Student: The target is a DUF1488 domain-containing protein from Burkholderia.

Target sequence: MRDHSSRTMTDPTTCLTYPIVCDDLSLSFSAYGTGWGYVAIKLPADIIREKLGANMATREQMLAAFESNRDKITIAVHRHALPSDGRHIQLDKSDF

Starting binder sequence: MLSYHQIYKLRQKMSIKALLKWRKTLKKYAKKNKKKLSKRSKTHIKNTLDMISLMIEYKRQNQ

Predicted complex (target, then binder):
Amino acid sequence: MRDHSSRTMTDPTTCLTYPIVCDDLSLSFSAYGTGWGYVAIKLPADIIREKLGANMATREQMLAAFESNRDKITIAVHRHALPSDGRHIQLDKSDF
Amino acid sequence: MLSYHQIYKLRQKMSIKALLKWRKTLKKYAKKNKKKLSKRSKTHIKNTLDMISLMIEYKRQNQ
């Protein structure tokens, strides 16, 4: 059975920047890590509500859901190949 | 070159004005050195510019 904490011991370390809140309450942030690089990310608000437990569509709830779910978001990011042209990744429901 | 982690940690110590100047200076550096810079360095600079832009927006939202 896979352990999320052991992923950081066997995989390159991944950090997520603190996000900014967009006008539509989606979150923009970046992920970076030793051994693989950097990617800019958009996390749509409907996914935060539906998959990450934000009860209300407010800035505070979106930010709180992000902080509570950094590990899930990191896993979702790793489902994507890094864009070769440096374009951002938009996460979707299938990533969770 | 600074690592992405070092760049991200600098956001707490830099004003928006300083970040805007850093972004402008780095853009000028990249333009002047376009033919001398390796692909790896160009990619790192592009990603650094993206991180600085994100940091500027973060500070604007939290003024």

The structures here are modeled and nothing is measured, so read every effect on binding as a prediction.

What does Asp50Ser/Tyr58Phe do to the binder?

Tutor: It brings a large predicted loss. The binder's Asp50 rests against target Tyr38, and its Tyr58 against target Tyr18. Serine shortens one side chain and phenylalanine removes the other's hydroxyl. The variant has no reliable placement on the target, so its contacts are unknown, and either substitution could be responsible.

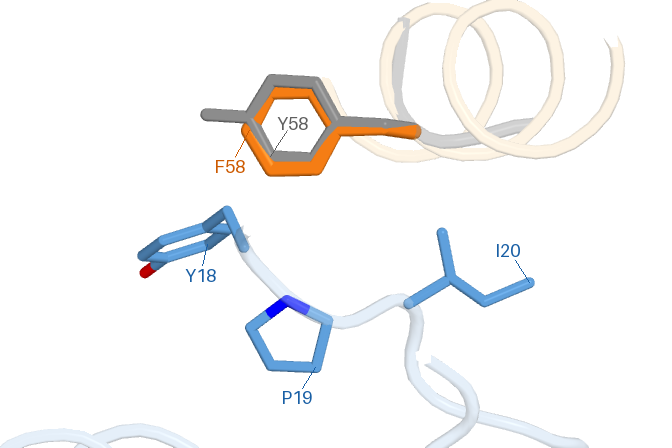
Tyr58Phe overlaid on the earlier pose near target Tyr18, Pro19 and Ile20, with the old side chain gray, the new one orange and target residues blue. Each close-up shows one of several predicted models, with close polar atoms joined by dashes; the text follows the consensus of the predictions, so the two can differ.

Student: What about Gln61Phe?

Tutor: Predicted binding is much weaker. Gln61, on the binder's third helix, touches target Ile20 and Val21 and hydrogen bonds to the Val21 backbone. A phenyl ring cannot make that bond, which may explain why no convincing complex emerges despite the nonpolar neighbors.

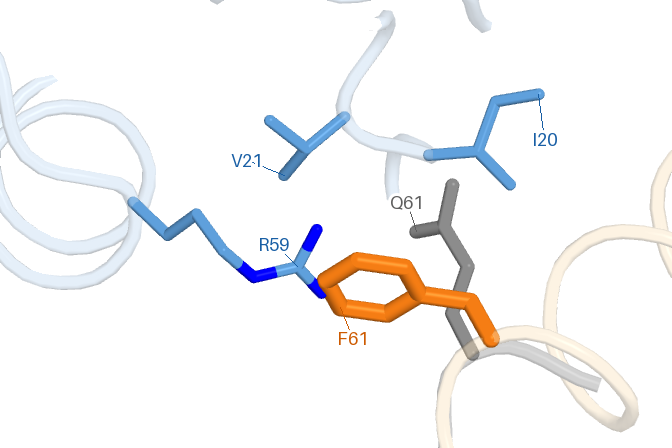
Gln61Phe superimposed on the earlier pose, beside target Ile20, Val21 and Arg59.

Student: How does Tyr4Trp/Glu57Trp fare?

Tutor: It is computed to be highly unfavorable. Tyr4, on the binder's first helix, fits against target Tyr32, Gly37 and Tyr38, while its Glu57 meets target Ile20. Tryptophan may be too bulky at either site, but the variant's position is too uncertain to tell.

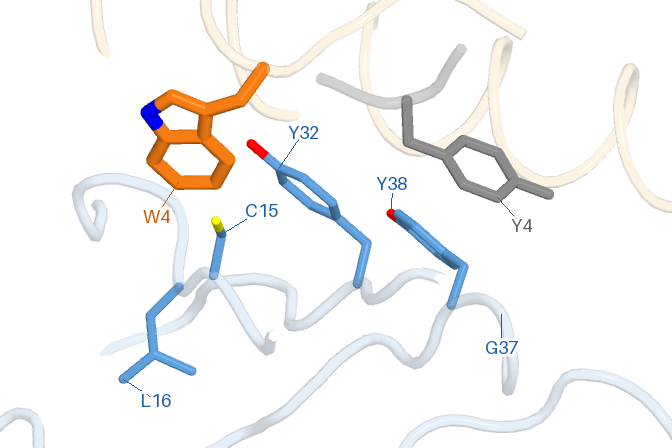
Tyr4Trp placed on the earlier pose, with target Tyr32, Gly37 and Tyr38.

Student: And Tyr4Phe/Tyr8Phe/Leu54Phe?

Tutor: That is expected to be a far weaker binder, with no dependable pose. The binder's Tyr8 lies against target Thr17 and Tyr32 and hydrogen bonds to the target's Tyr18 backbone, and its Leu54 sits on target Ile20, Ser28 and Phe29. Both tyrosines lose their hydroxyls while position 54 grows, so lost polarity and crowding are both plausible causes.

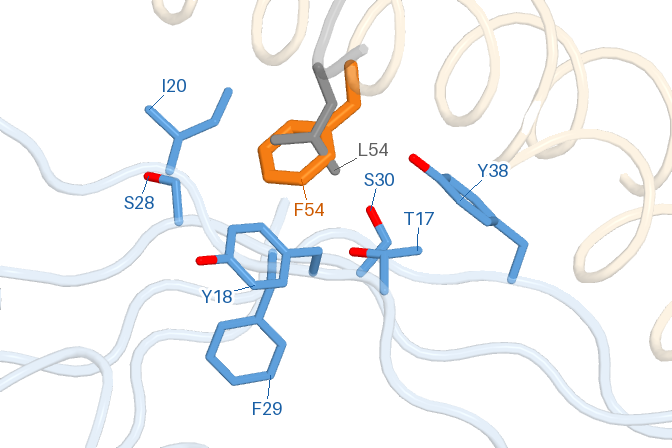
Leu54Phe among target residues including Ile20, Ser28 and Phe29.

Student: What happens with Met51Glu/Glu57Lys/Tyr58Ala?

Tutor: The combination is predicted to destabilize the complex severely, leaving the binder's location unclear. Its Met51 normally nestles against target Tyr32 and Tyr38, where a carboxylate could be costly to bury. However, this step also reverses the charge beside target Ile20 and removes the ring that meets target Tyr18.

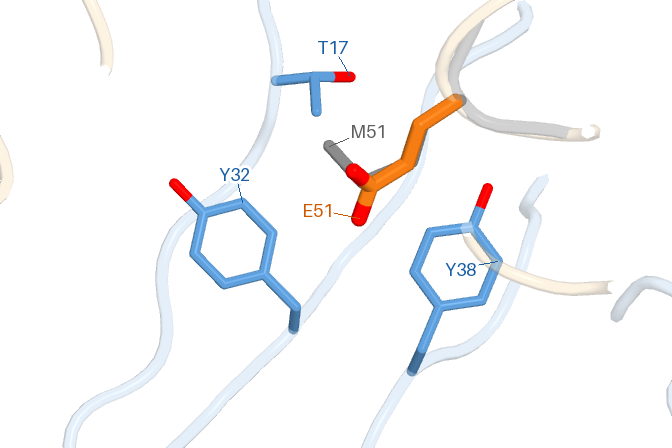
Met51Glu overlaid on the earlier pose, near target Thr17, Tyr32 and Tyr38.

Student: What is the prediction for Tyr8Leu/Asn47Leu/Gln61Lys?

Tutor: A large loss, without a trustworthy pose. Leucine cannot reproduce Tyr8's hydrogen bond to the target backbone, and lysine is a poor mimic of the Gln61 amide. The binder's Asn47, which touches target Tyr38, also becomes nonpolar. Their separate effects are unknown.

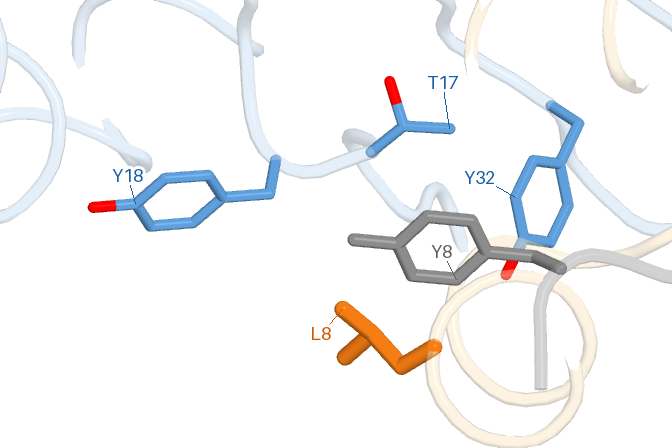
Tyr8Leu set onto the earlier pose, with target Thr17, Tyr18 and Tyr32.

Student: Suppose the binder carries Tyr4Arg/Leu54Asp.

Tutor: Predicted binding is far weaker, and the binder finds no settled position. Arginine replaces a ring lying against two target tyrosines, and aspartate replaces a leucine against target Ile20 and Phe29. Charge may suit these largely nonpolar contacts poorly, though neither substitution is isolated.

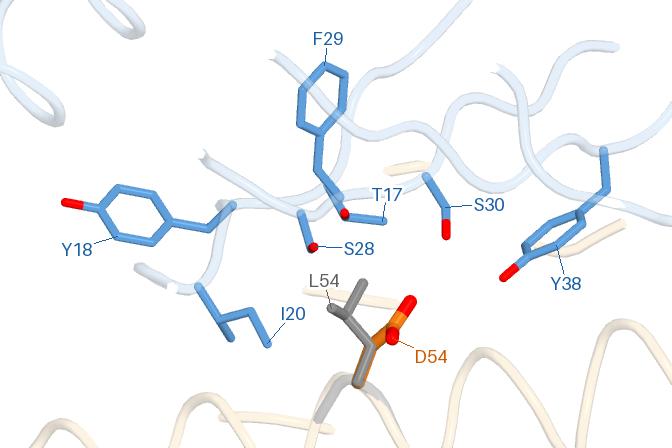
Leu54Asp superimposed on the earlier pose, near target Ile20, Ser28 and Phe29.

Student: What does Tyr58Ile do by itself?

Tutor: It is computed to be strongly unfavorable, and no clear binding arrangement remains. Isoleucine is hydrophobic, but lacks the flat ring and hydroxyl that the binder's Tyr58 brings to target Tyr18. Hydrophobicity alone appears insufficient here. Both earlier replacements, phenylalanine and alanine, also appear in losing variants, so the hydroxyl may matter as well as the ring.

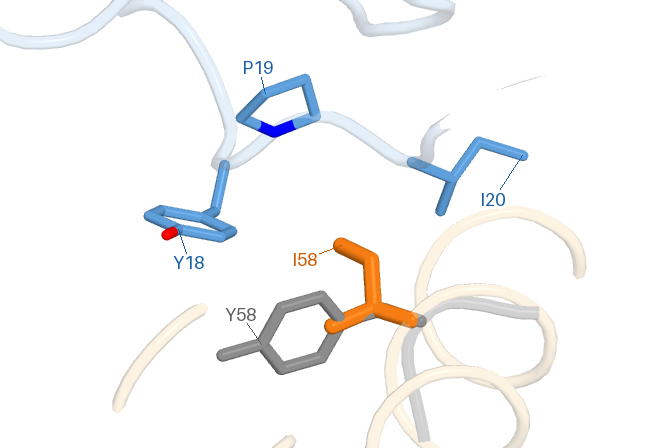
Tyr58Ile overlaid on the earlier pose, beside target Tyr18, Pro19 and Ile20.

Student: And Leu54Ile?

Tutor: That gives a predicted loss. Leucine reaches target Ile20, Ser28 and Phe29, whereas isoleucine keeps only Phe29. The two have the same volume, but isoleucine branches closer to the backbone, so this patch of the target's strands seems sensitive to shape. The starting sequence remains the working design.

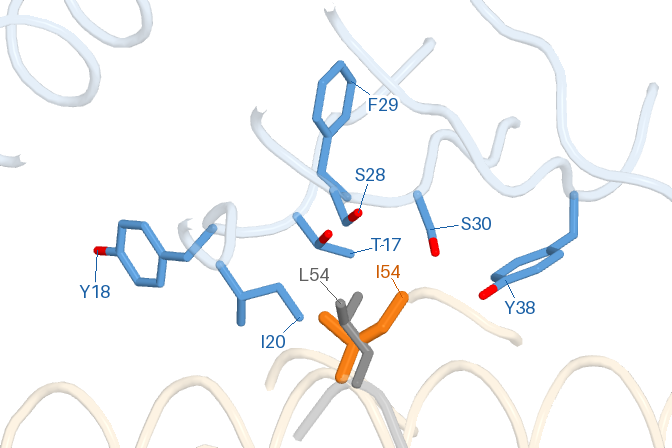
Leu54Ile with target residues including Ile20, Ser28 and Phe29.

Student: How about Asp50His?

Tutor: It is predicted to stabilize the complex. Aspartate simply leans on target Tyr38, while histidine also hydrogen bonds to it and reaches target Ala40. The backbone of the binder's Met51 gains a hydrogen bond to that tyrosine too. A ring offering both packing surface and polar nitrogens seems well suited here, and shedding the negative charge may help. His50 enters the working design.

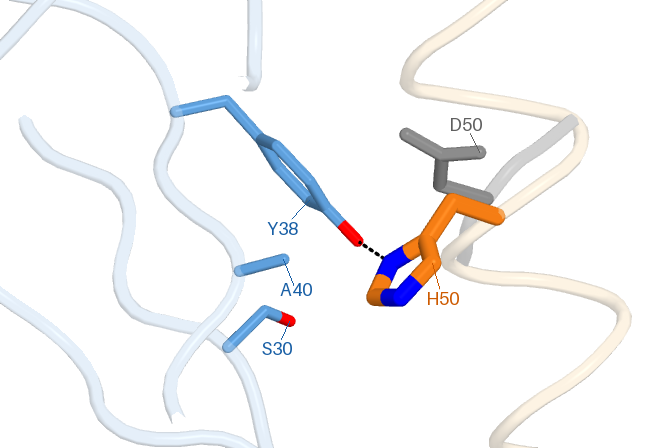
Asp50His beside target Ser30, Tyr38 and Ala40.

Student: What does Arg60Lys do on that background?

Tutor: Predicted binding is essentially unchanged. Neither side chain makes a lasting contact with the target, and both are positively charged, so little difference is understandable. The working design keeps Arg60.

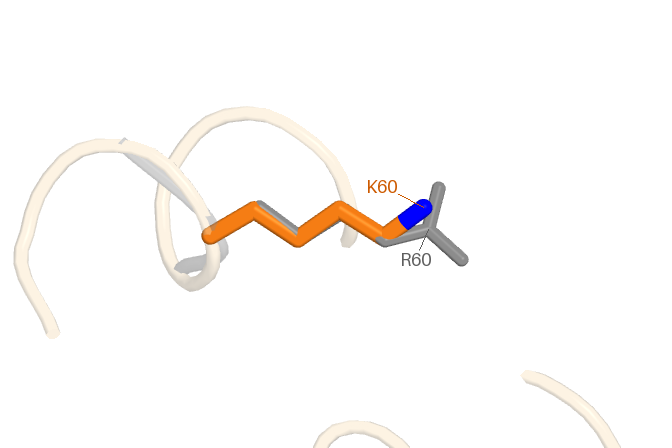
Arg60Lys, with no target residue close enough to draw.

Student: What follows from Tyr4Leu/His5Glu?

Tutor: A large predicted loss. The binder's Leu4 still touches target Tyr32 and Tyr38 but misses Gly37. Its His5 contacts target Pro12 and hydrogen bonds to target Tyr32, whereas Glu5 only rests against that tyrosine. Further away, the binder's Leu54 trades target Ser28 for Thr17, suggesting that the fit shifts across both helices.

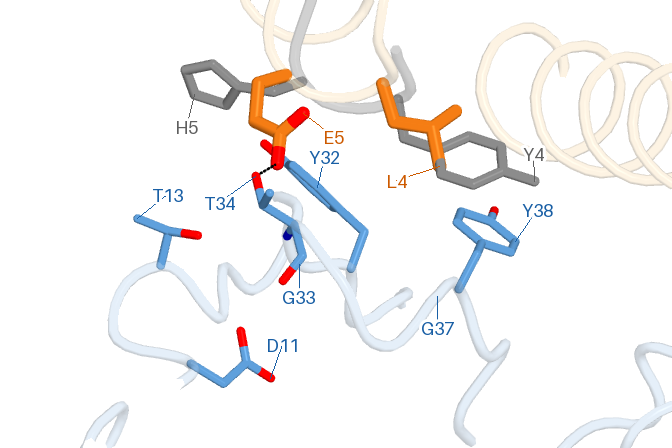
Tyr4Leu/His5Glu near target residues including Asp11, Tyr32, Gly37 and Tyr38.

Student: And Leu54Ala?

Tutor: The result is expected to be a much weaker binder, with no credible pose. A methyl group probably cannot span target Ile20, Ser28 and Phe29 as leucine does. Together with the isoleucine result, this suggests that binder position 54 needs both leucine's reach and its shape.

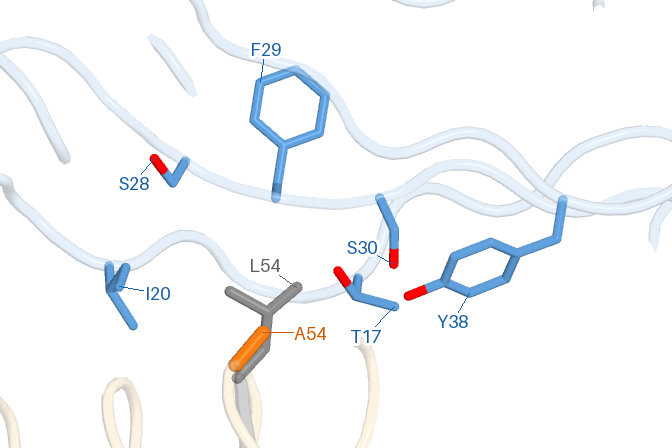
Leu54Ala placed on the earlier pose, near target Ile20, Ser28 and Phe29.

Student: What about Tyr4Leu alone?

Tutor: It is computed to be unfavorable. Leucine again holds target Tyr32 and Tyr38 but loses Gly37, and a new hydrogen bond from the binder's His50 to target Ser30 does not compensate. Glycine leaves a flat surface that a ring may cover better. The predicted loss is smaller than with Tyr4Leu/His5Glu, implying that Glu5 adds a penalty in that pair.

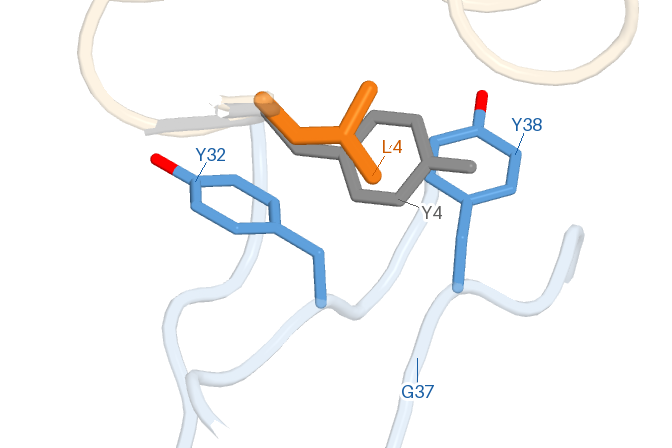
Tyr4Leu with target Tyr32, Gly37 and Tyr38.

Student: How does His5Arg/Lys46Arg turn out?

Tutor: It gives a predicted gain. The binder's Lys46 only grazes target Asp85, while Arg46 settles against Gly86 in the same loop, perhaps helped by its broad, flat guanidinium group. Binder Arg5 gives up histidine's hydrogen bond to target Tyr32 and its contact with Pro12, merely brushing Cys15 and Tyr32. The contacts point toward Arg46, but neither substitution is tested alone. Both join the working design.

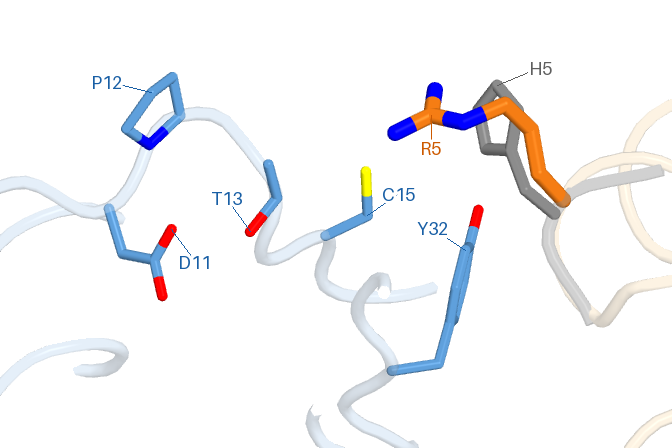
His5Arg near target Asp11, Pro12, Thr13, Cys15 and Tyr32.

Student: What does Tyr8Arg do?

Tutor: It is predicted to destabilize the complex greatly, and the pose becomes unreliable. The binder's Tyr8 combines ring packing against target Thr17 and Tyr32 with a hydrogen bond to the target's Tyr18 backbone. Arginine can donate hydrogen bonds, but is flexible and charged. A rigid ring with a precisely placed hydroxyl seems preferred, consistent with the losing variants containing phenylalanine or leucine here.

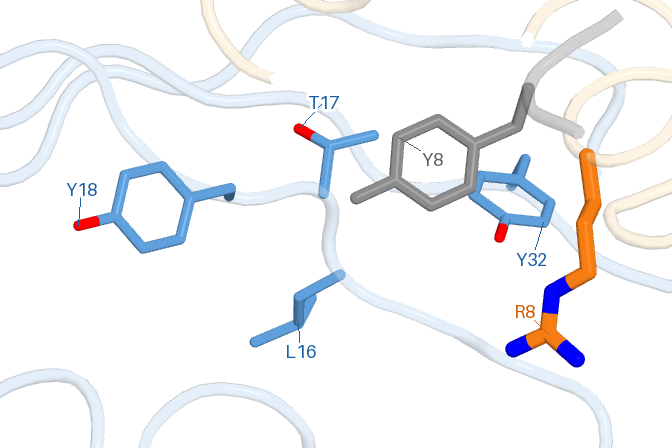
Tyr8Arg beside target Leu16, Thr17, Tyr18 and Tyr32.

Student: And Arg5His/Arg11Phe/Met55Glu?

Tutor: Predicted binding is stronger. The binder's restored His5 regains its packing and hydrogen bond with target Tyr32. Its Arg11 only skims target Tyr18, and Phe11 has no persistent target contact, nor does either side chain at binder position 55. The recovered bond is a plausible contributor, but contacts reveal no role for the other two, and the credit cannot be divided. All three go into the working design.

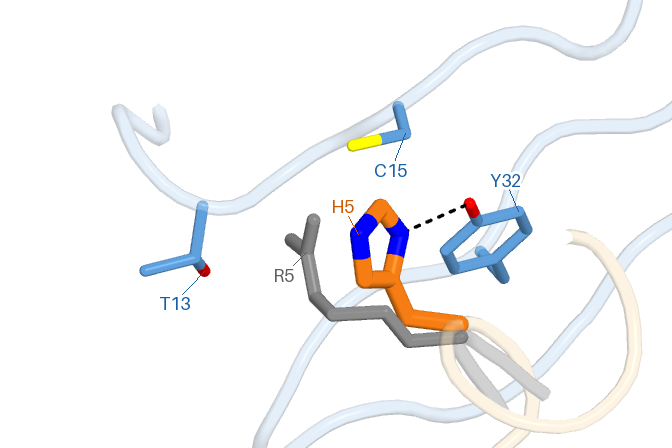
Arg5His with target Thr13, Cys15 and Tyr32.

Student: What about Glu57Asp?

Tutor: It is computed to be roughly neutral. Both side chains touch target Ile20 and carry the same charge, so that contact apparently tolerates a shorter acid. The working design retains Glu57.

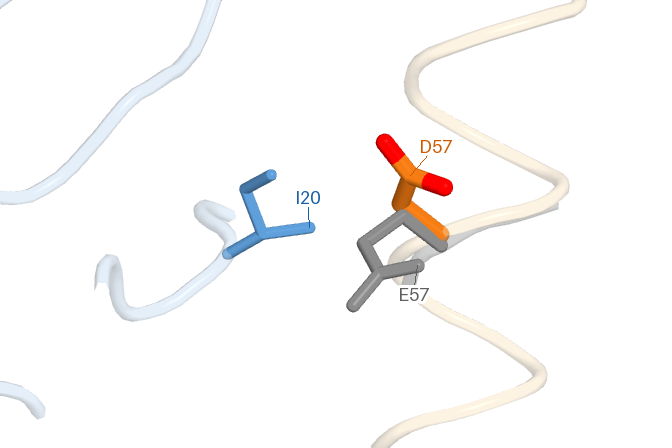
Glu57Asp beside target Ile20.

Student: Which design is best overall?

Tutor: The one carrying Arg11Phe/Lys46Arg/Asp50His/Met55Glu relative to the start. It is expected to be a far stronger binder, and its interface is modeled with confidence.

Final binder sequence: MLSYHQIYKLFQKMSIKALLKWRKTLKKYAKKNKKKLSKRSKTHIRNTLHMISLEIEYKRQNQ

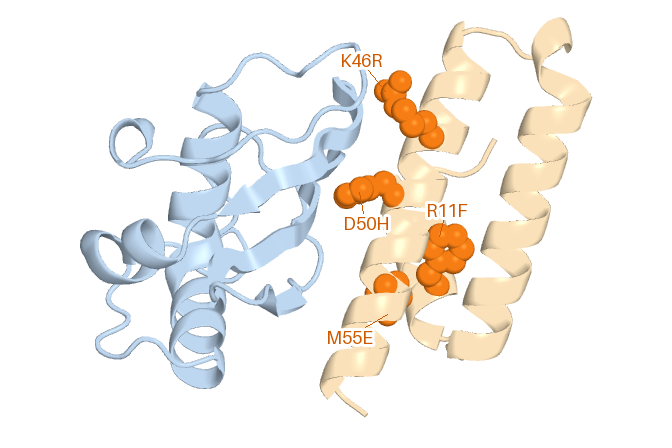
The final complex, with the target pale blue, the binder pale orange and side chains that differ from the start as orange spheres.

Student: So what does this target want from a binder?

Tutor: The predictions favor two helices that combine close packing with well-placed hydrogen bonds. On the binder's first helix, they favor Tyr4 covering target Tyr32, Gly37 and Tyr38, and Tyr8 reaching the target's Tyr18 backbone. His5 bonds to target Tyr32, although arginine also appears there in an improved design.

On the third helix, the clearest predicted gain from a single substitution is His50, a polar ring against target Tyr38 and Ala40. Leucine is favored at 54 for target Ile20, Ser28 and Phe29, tyrosine at 58 for target Tyr18, and glutamine at 61 for the target's Val21 backbone. The binder's Asn47 and Met51 pack around target Tyr38 and its Arg46 meets target Gly86, but these are only changed in combinations. Binder positions 57 and 60 accept a replacement of like charge.

The predictions argue against trading the binder's interface tyrosines for aliphatic or charged side chains, shrinking or rebranching Leu54, placing an acid at position 5, and replacing the Gln61 amide with a nonpolar ring.